An arginine on one of the target's helices sits where a tyrosine, a tryptophan and an aspartate of the binder converge. Our target is a nucleotidyltransferase family protein from Sphingomonadaceae, and its partner is an 89-residue minibinder.

The target's sequence: MDCADIALIVLAAGLGSRFGADKLSVPLDGLPVGLHIAHTSNSIDFGWRFAICSPASSLTPRYVEYGFTVIDNANPEAGQAHSLHLAIRAAEDTDAKALLVTLADMPFVTEGLLRKIAAFPTMAASYNGRNAMPPVLFPRTHWAGLLNMQGDAGGRSLLHAAQKVEASAAELRDIDVPDDLVRPADA

The starting binder: SETIEVEGARVIYRKGLKQRGDEYWLAFGFRIEATKYGYLLISIIFKDGSTYDYRAYAPKGKPRWYIVYFDLESPDQSESEVVARREDQ

Predicted complex (target, then binder):
């Protein structure tokens, strides 16, 4: 699919800050974790760019600098499924033929992987040899089904049918700071 | 679209009632064209008197849309007024 027909989605809300700090603002190679996909994708001619952010996110001005339209997730009950619904609402008002959905806490996704996923004419997902996961391409024909899914478990079932695009474990690594790394007294 | 003039900036906005089945929402989008940096307070005032305040930074570079969705119980809840002011203190 032509990248100019695709809306790039960065999900930067509802990613779970279990460590108590905004993990997306943690520097990685001189750039906040949450901005790596924005930076990596900057050379790709996606027709639209949407970032779904938590209220009062410090990254909002930086997404704007990367050419993103920022969508504020104002619903306090928000999870990743709700963030995806907001992205679909925004993309439905465009001529986009597909979404390319990415997660802000997966900073190692490469330009090559984004371009490979984007080239598919059908639903395609990154695959680590075990699970399908973002980045995922959702053609417009799938958006109504995504909006009707309940909770996050429905997304996994849909991804089972996706074309699987093998990627390295390194490209698909998320930033997770286990509770046991920082405080020895967290019992 | 509509425009609100603020010191050193213009707030350009659109709003529209949206529906999918039994779900209703107000789609509110704005962008800021600015010659002076700083925070603006953009307020949406609904017919029932409730308000939503959004603190937006007047950005460098190309203006981009900022979007907020408000879930509604019925379509008549979409009636609203938009105001904006500087909040640089």
């Amino acid at each position: 699919m032509d990248c100019a027909d695709i809306a790039l989605i960065v999900l930067a809300a509802g990613l779970g800050s279990r460590f108590g700090a905004d993990k997306l603002s943690v520097p990685l190679d001189g750039l906040p974790v949450g901005l790596h996909i924005a930076h990596t994708s900057n050379s790709i001619d996606f027709g639209w760019r949407f970032a779904i952010c938590s209220p009062a996110s410090s990254l909002t001005p930086r997404y704007v600098e990367y050419g993103f339209t920022v969508i504020d997730n104002a619903n306090p009950e928000a999870g990743q499924a709700h963030s995806l619904h907001l992205a679909i609402r925004a993309a439905e008002d465009t001529d986009a033929k597909a979404l390319l959905v990415t997660l802000a806490d997966m900073p190692f996704v490469t330009e090559g992987l984004l371009r490979k996923i984007a080239a598919f004419p059908t639903m395609a997902a990154s695959y680590n040899g075990r699970n399908a996961m973002p980045p995922v391409l959702f053609p417009r024909t799938h958006w109504a089904g995504l909006l009707n899914m309940q909770g996050d478990a429905g997304g996994r079932s849909l991804l089972h049918a996706a074309q699987k695009v093998e990627a390295s474990a390194a490209e698909l690594r998320d930033i997770d700071v286990p509770d046991d790394l920082v405080r020895p007294a967290d019992a | 679209s509509e425009t609100i003039e603020v010191e050193g900036a213009r707030v350009i906005y659109r709003k529209g009632l949206k529906q999918r089945g039994d779900e209703y929402w107000l789609a509110f989008g704005f962008r800021i064209e600015a010659t002076k940096y700083g925070y603006l307070l953009i307020s949406i005032i609904f017919k029932d008197g409730s308000t939503y305040d959004y603190r937006a930074y007047a950005p460098k570079g190309k203006p981009r849309w900022y979007i907020v969705y408000f879930d509604l119980e019925s379509p008549d809840q979409s009636e609203s007024e938009v105001v904006a002011r500087r909040e640089d203190q």

Every structure and outcome here is a computed prediction, untested by experiment.

That arginine is target Arg89. Nearby, the binder's sixth strand pairs with a target strand through backbone hydrogen bonds to target Val70 and Asp72, while another target helix offers Thr60, Pro61 and Val64. Each design edits the template, meaning the best binder so far, and is compared with it.

## Design 1: Tyr69 and Asp71

We begin with tyrosine 69 to serine and aspartate 71 to serine. All told, this variant is predicted to bind far more weakly. On the binder's sixth strand, Tyr69 lies against target Ile71, Leu86 and Arg89, and Asp71 forms a salt bridge with that arginine. Serines offer neither bulk nor charge, and no reliable binding arrangement emerges. We cannot separate the edits, and keep neither.

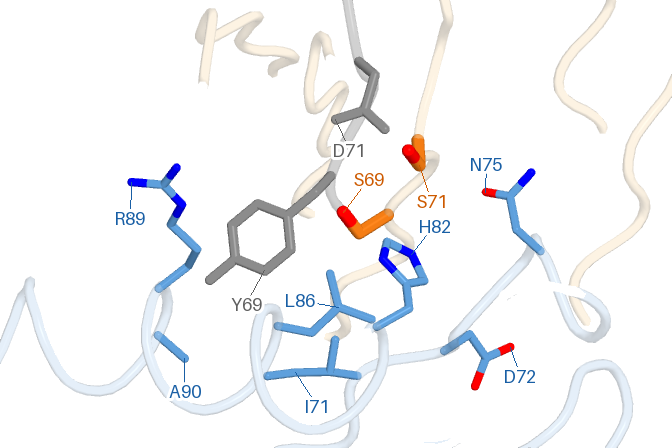
Tyrosine 69 and aspartate 71 to serine, with old side chains gray, new ones orange, and target residues including Ile71, Leu86 and Arg89 blue. Here and below, any dashes link polar atoms that lie close in one sampled model; a bond that most other predictions lack is treated as absent in the text.

## Design 2: Tyr69

Following tyrosine 69 to phenylalanine, the complex shows essentially unchanged predicted binding. The ring keeps its packing but loses the hydrogen bond to the backbone of target Ala90, while binder Tyr57 picks up target Pro61. The hydroxyl appears dispensable, but with no clear gain, the template stays.

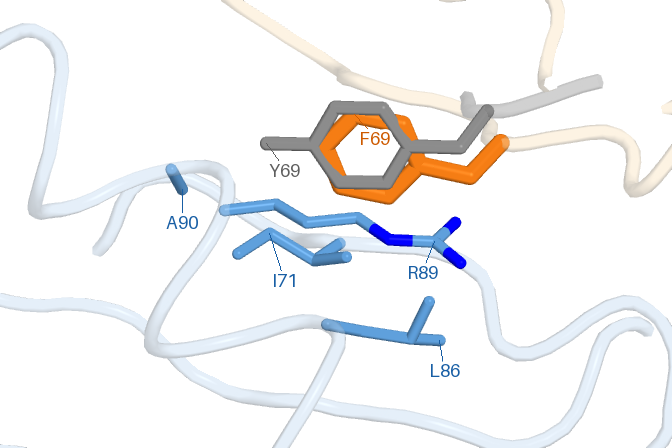
Tyrosine 69 to phenylalanine, among target Ile71, Leu86, Arg89 and Ala90.

## Design 3: Tyr69

Swapped into the template, tyrosine 69 to isoleucine severely impairs modelled binding. The binder can no longer be placed with confidence. Hydrophobicity alone seems insufficient: a shorter, branched side chain probably cannot span target Ile71, Leu86 and Arg89 as a flat ring does. The template stands.

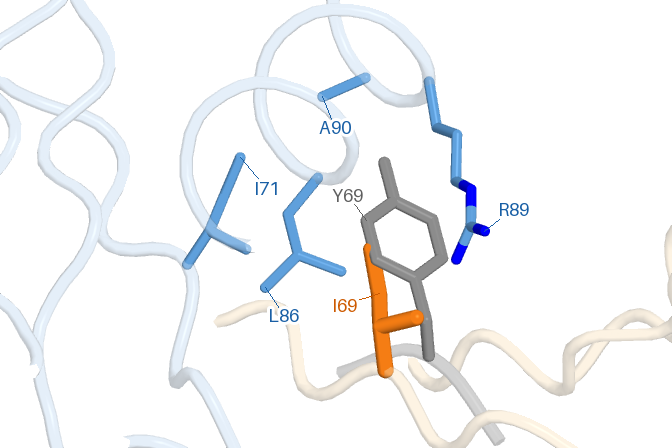
Tyrosine 69 to isoleucine, with target Ile71, Leu86, Arg89 and Ala90.

## Design 4: Trp65 and Tyr66

Next come tryptophan 65 to arginine and tyrosine 66 to tryptophan. Overall, the variant is expected to bind much more weakly. Binder Trp65 pairs its backbone with target Val70, and Tyr66 rests on target Thr60 and Val70. After the edits, the binder's placement is uncertain. Either might disturb the strand pairing, and both are dropped.

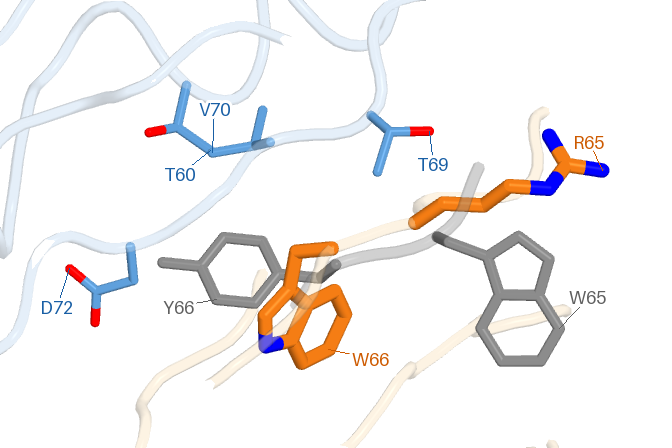
Tryptophan 65 to arginine and tyrosine 66 to tryptophan, laid onto the template's pose near target Thr60, Thr69, Val70 and Asp72.

## Design 5: Asp71

Following aspartate 71 to glutamate, computed binding is greatly impaired. The charge that paired with target Arg89 is preserved, yet no convincing complex forms. Glutamate is one methylene longer, which suggests that this salt bridge depends on geometry as well as charge. Aspartate stays.

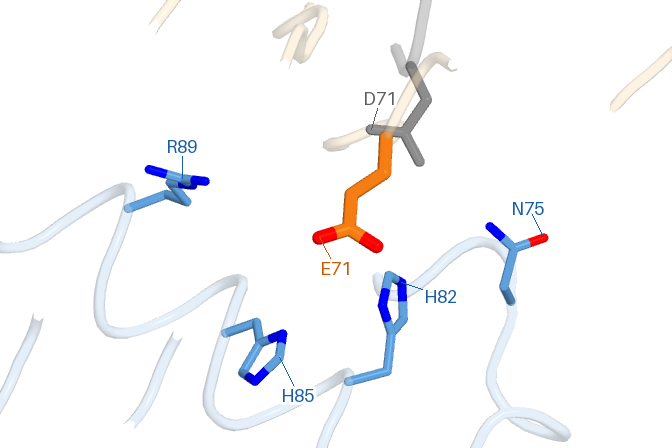
Aspartate 71 to glutamate, near target Asn75, His82, His85 and Arg89.

## Design 6: Tyr54 and Phe70

Swapped in together, tyrosine 54 to leucine and phenylalanine 70 to leucine greatly boost predicted binding. On the binder's fifth strand, Tyr54 only grazes target Asp72, whereas Leu54 packs against it. Binder Leu70 brushes target Ala74, where phenylalanine has no lasting contact.

Elsewhere, binder Tyr39 and Tyr57 settle onto target Pro61, and binder Tyr52 onto target Asp72, although binder Lys18 loses its salt bridge to target Asp93. Smaller side chains may let the sheet sit more snugly, but neither edit can take sole credit. This becomes the template.

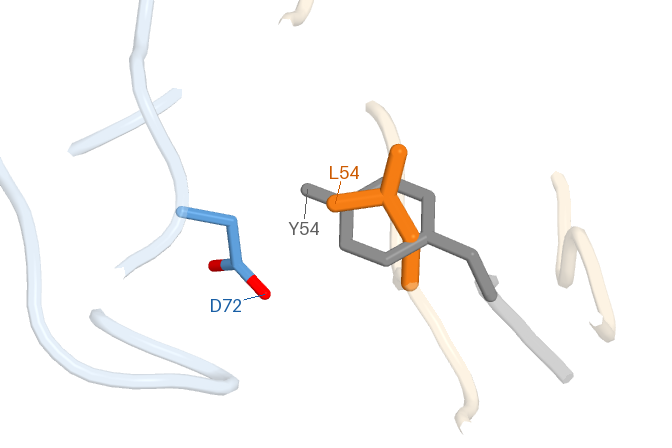
Tyrosine 54 to leucine, beside target Asp72.

## Design 7: Tyr69

We return to tyrosine 69 to phenylalanine, now alongside the leucines. All told, this variant is predicted to bind more strongly. Either ring contacts target Ile71, Leu86, Arg89 and Ala90. The hydrogen bond to target Ala90 goes, as does binder Tyr52's packing against target Asp72.

Perhaps burying the hydroxyl costs more than its bond repays in this setting, though the contacts do not explain why the same edit is neutral in design 2. Phenylalanine is carried forward.

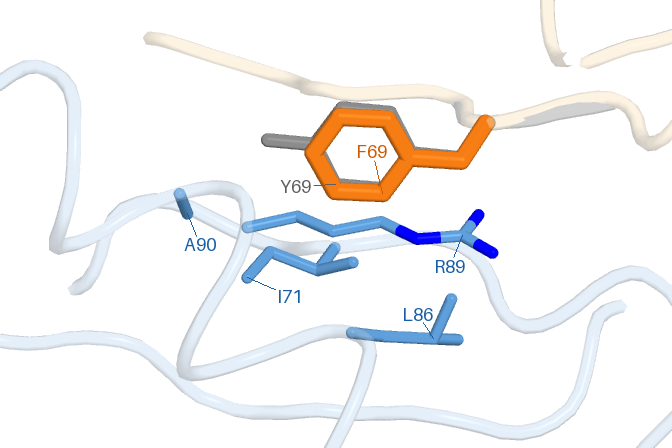
Tyrosine 69 to phenylalanine, surrounded by target Ile71, Leu86, Arg89 and Ala90.

## Design 8: Arg64 and Val68

Following arginine 64 to methionine and valine 68 to tyrosine, the complex shows much poorer modelled binding. Binder Met64 still touches target Val64, but without arginine's hydrogen bond to its backbone. Binder Tyr68 presses against target Asp72, which valine scarcely reaches.

Meanwhile binder Tyr52 lets go of target Asp72 and Ala74, and binder Tyr39 leaves target Pro61, though binder Lys18 regains its salt bridge. The new ring may displace Tyr52, but it is not tested alone. Neither edit stays.

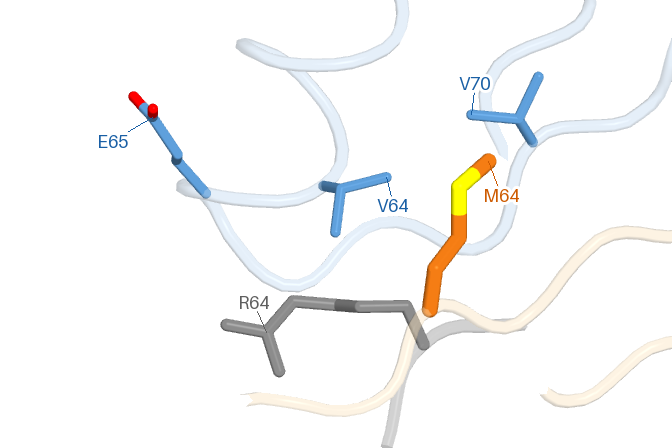
Arginine 64 to methionine, near target Val64, Glu65 and Val70.

## Design 9: Trp25

Placed in the template, tryptophan 25 to aspartate sharply weakens predicted binding. From the binder's third strand, Trp25 lies against target Arg89. An acid might seem a natural partner for arginine, yet this binder finds no dependable position, plausibly for want of the broad aromatic face. We keep tryptophan.

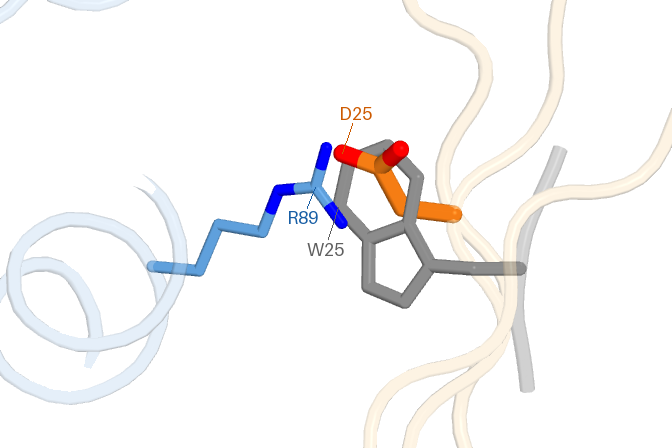
Tryptophan 25 to aspartate, beside target Arg89.

## Design 10: Tyr39 and Tyr57

Now take tyrosine 39 to leucine with tyrosine 57 to aspartate. Altogether, the variant is computed to bind far more weakly. These rings, on the binder's fourth and fifth strands, both meet target Pro61, and proline stacks well against aromatics. Without them there is no trustworthy placement. Either loss could be responsible, and the template is unchanged.

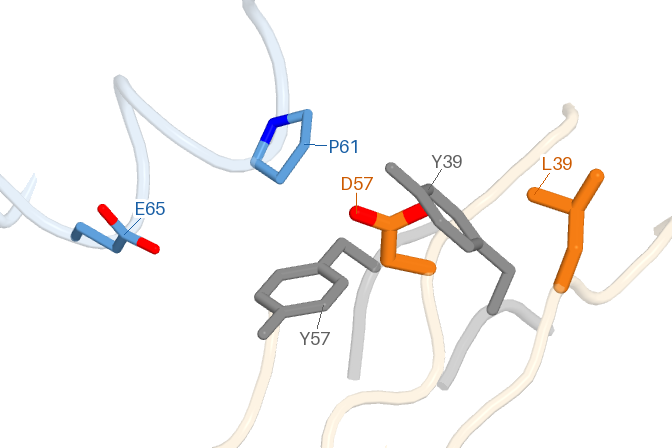
Tyrosine 39 to leucine and tyrosine 57 to aspartate, near target Pro61 and Glu65.

## Design 11: Arg20 and Ile67

After arginine 20 to proline and isoleucine 67 to methionine, expected binding falls steeply. Binder Arg20, though close to the like charge of target Arg89, bridges to target Glu92 and touches Leu147. Binder Ile67 joins the strand pairing and lies against target Thr69 and Ile71.

The variant has no well-defined complex. Proline could distort the binder's second strand, or flexible methionine could fit less well. Both edits are left behind.

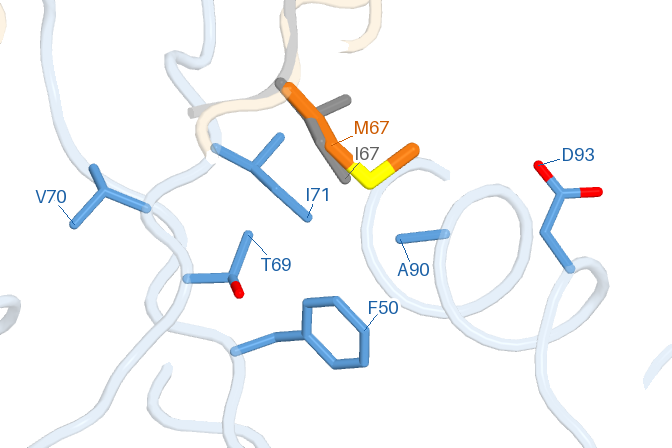
Isoleucine 67 to methionine, among target residues including Phe50, Thr69, Val70 and Ile71.

## Design 12: Tyr52 and Arg64

Swapped into the template, tyrosine 52 to asparagine and arginine 64 to leucine badly impair modelled binding. Binder Asn52 loses tyrosine's hydrogen bond to target Asp72 and only skims target Ala74. Binder Leu64 touches target Val64 without hydrogen bonding, and binder Tyr66 slips off target Thr60 and Val64. Asparagine may be too short, but the effects are entangled. We keep neither.

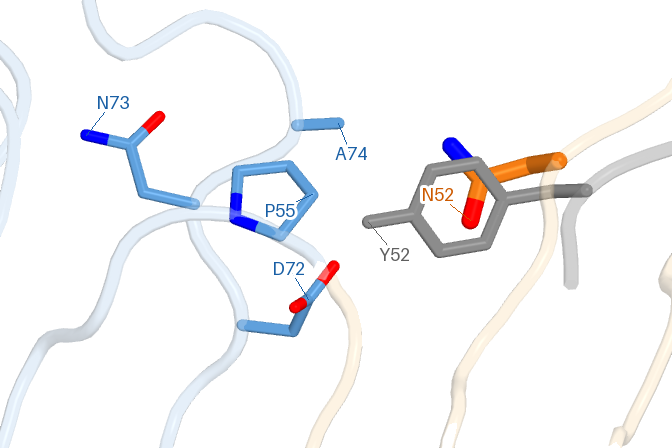
Tyrosine 52 to asparagine, near target Pro55, Asp72, Asn73 and Ala74.

## Design 13: Trp25

Here the edit is tryptophan 25 to glutamate. All told, this variant is predicted to bind much more weakly. Glutamate both packs against target Arg89 and forms a salt bridge with it, while binder Arg20 loses target Leu147. With both acids faring poorly, we can infer that the ring is worth more here than an opposite charge. Tryptophan remains.

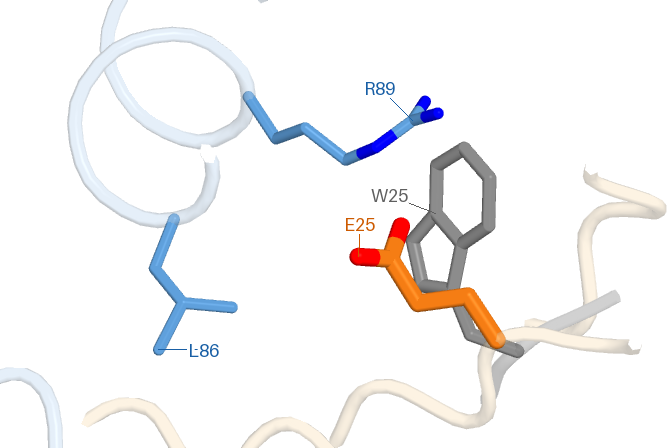
Tryptophan 25 to glutamate, beside target Leu86 and Arg89.

## Design 14: Asp71

Following aspartate 71 to proline, the complex shows heavily impaired computed binding. The salt bridge to target Arg89 disappears, and proline makes no consistent contact in its place. Together with the glutamate result, this suggests a need for a short acid, although proline may also strain the strand. The template holds.

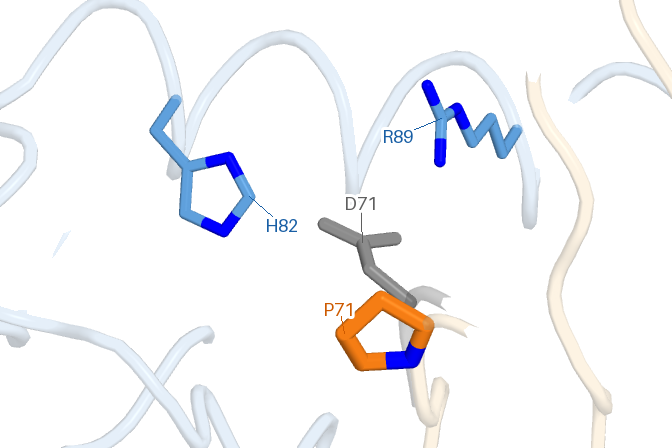
Aspartate 71 to proline, near target His82 and Arg89.

## Design 15: Tyr57

Introduced alone, tyrosine 57 to lysine greatly reduces predicted binding. The ring that covers target Pro61 is gone, and the binder's position becomes unreliable even with its Tyr39 intact. Target Glu65 is nearby, but a flexible positive chain apparently cannot replace aromatic packing. We retain tyrosine.

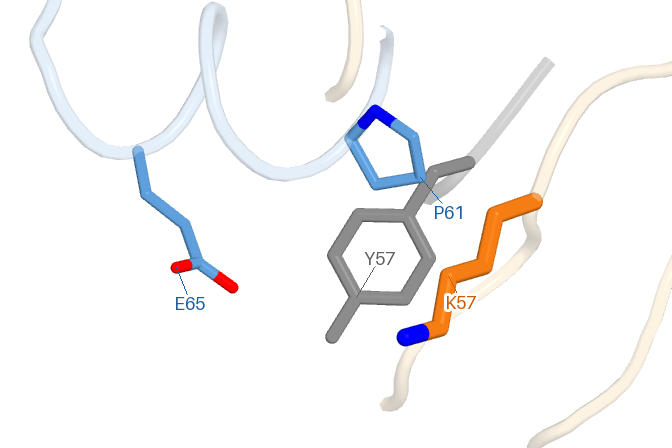
Tyrosine 57 to lysine, with target Pro61 and Glu65.

## Design 16: Gly16 and Tyr37

Consider glycine 16 to arginine with tyrosine 37 to threonine. Overall, the variant is expected to bind more strongly. Neither original residue makes steady contact with the target. On the binder's second strand, Arg16 now forms a salt bridge with target Asp93, and binder Lys18 renews its own. Binder Thr37, in a loop, stays off the interface. Charge pairing is a plausible explanation, but neither edit is isolated. Both enter the template.

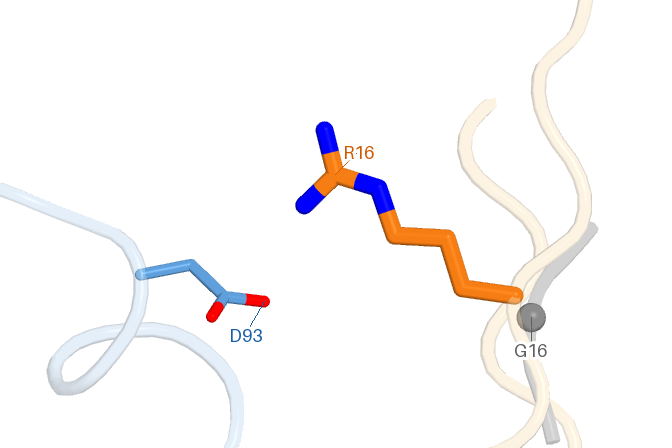
Glycine 16 to arginine, beside target Asp93.

## Design 17: Arg64

Swapped into the template, arginine 64 to alanine boosts predicted binding. Arginine packs against target Val64 and hydrogen bonds to its backbone, whereas alanine hardly reaches it. These contacts do not explain the gain. Arginine seems dispensable, which cautions against blaming its loss for designs 8 and 12. Alanine is kept.

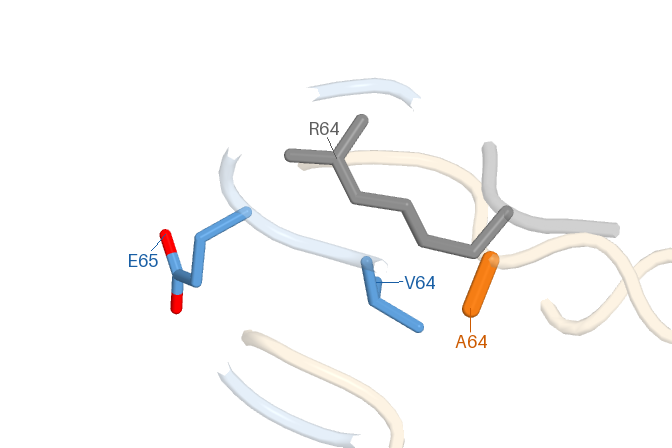
Arginine 64 to alanine, near target Val64 and Glu65.

## What this target wants

Design 17 is the best overall, with far stronger predicted binding than the start. It carries Arg16, Thr37, Leu54, Ala64, Phe69 and Leu70, and its interface is modelled with confidence.

Its sequence: SETIEVEGARVIYRKRLKQRGDEYWLAFGFRIEATKTGYLLISIIFKDGSTYDLRAYAPKGKPAWYIVFLDLESPDQSESEVVARREDQ

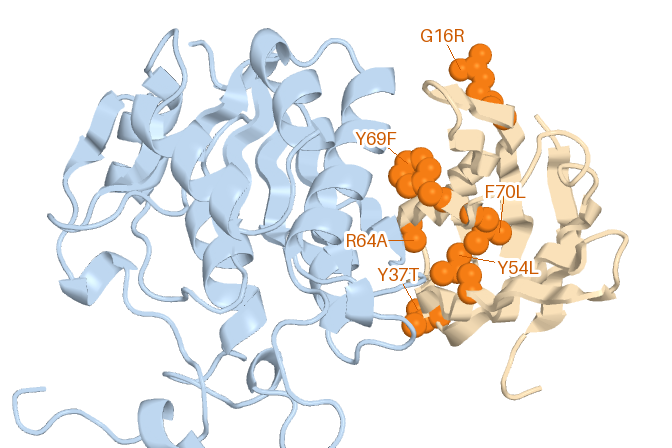
The whole final complex, with the target pale blue, the binder pale orange, and side chains that differ from the start as orange spheres.

The predictions favor a binder whose positions 65 and 67 pair their backbones with target Val70 and Asp72, with binder Tyr66 packing alongside. Around target Arg89, they favor tryptophan at binder position 25, a short acid at 71, and an aromatic ring at 69, preferably phenylalanine once leucines occupy 54 and 70.

They also favor keeping binder Tyr57 over target Pro61, binder Tyr52 hydrogen bonded to target Asp72, and positive side chains at binder positions 18 and 20 facing target Asp93 and Glu92. Binder Arg16's salt bridge is not among the final contacts, so its role is less certain. At binder position 64, a small alanine is enough.

The predictions argue against trading the interface rings at 25 and 57 for charges, replacing the ring at 69 with a branched chain, or lengthening or removing the acid at 71.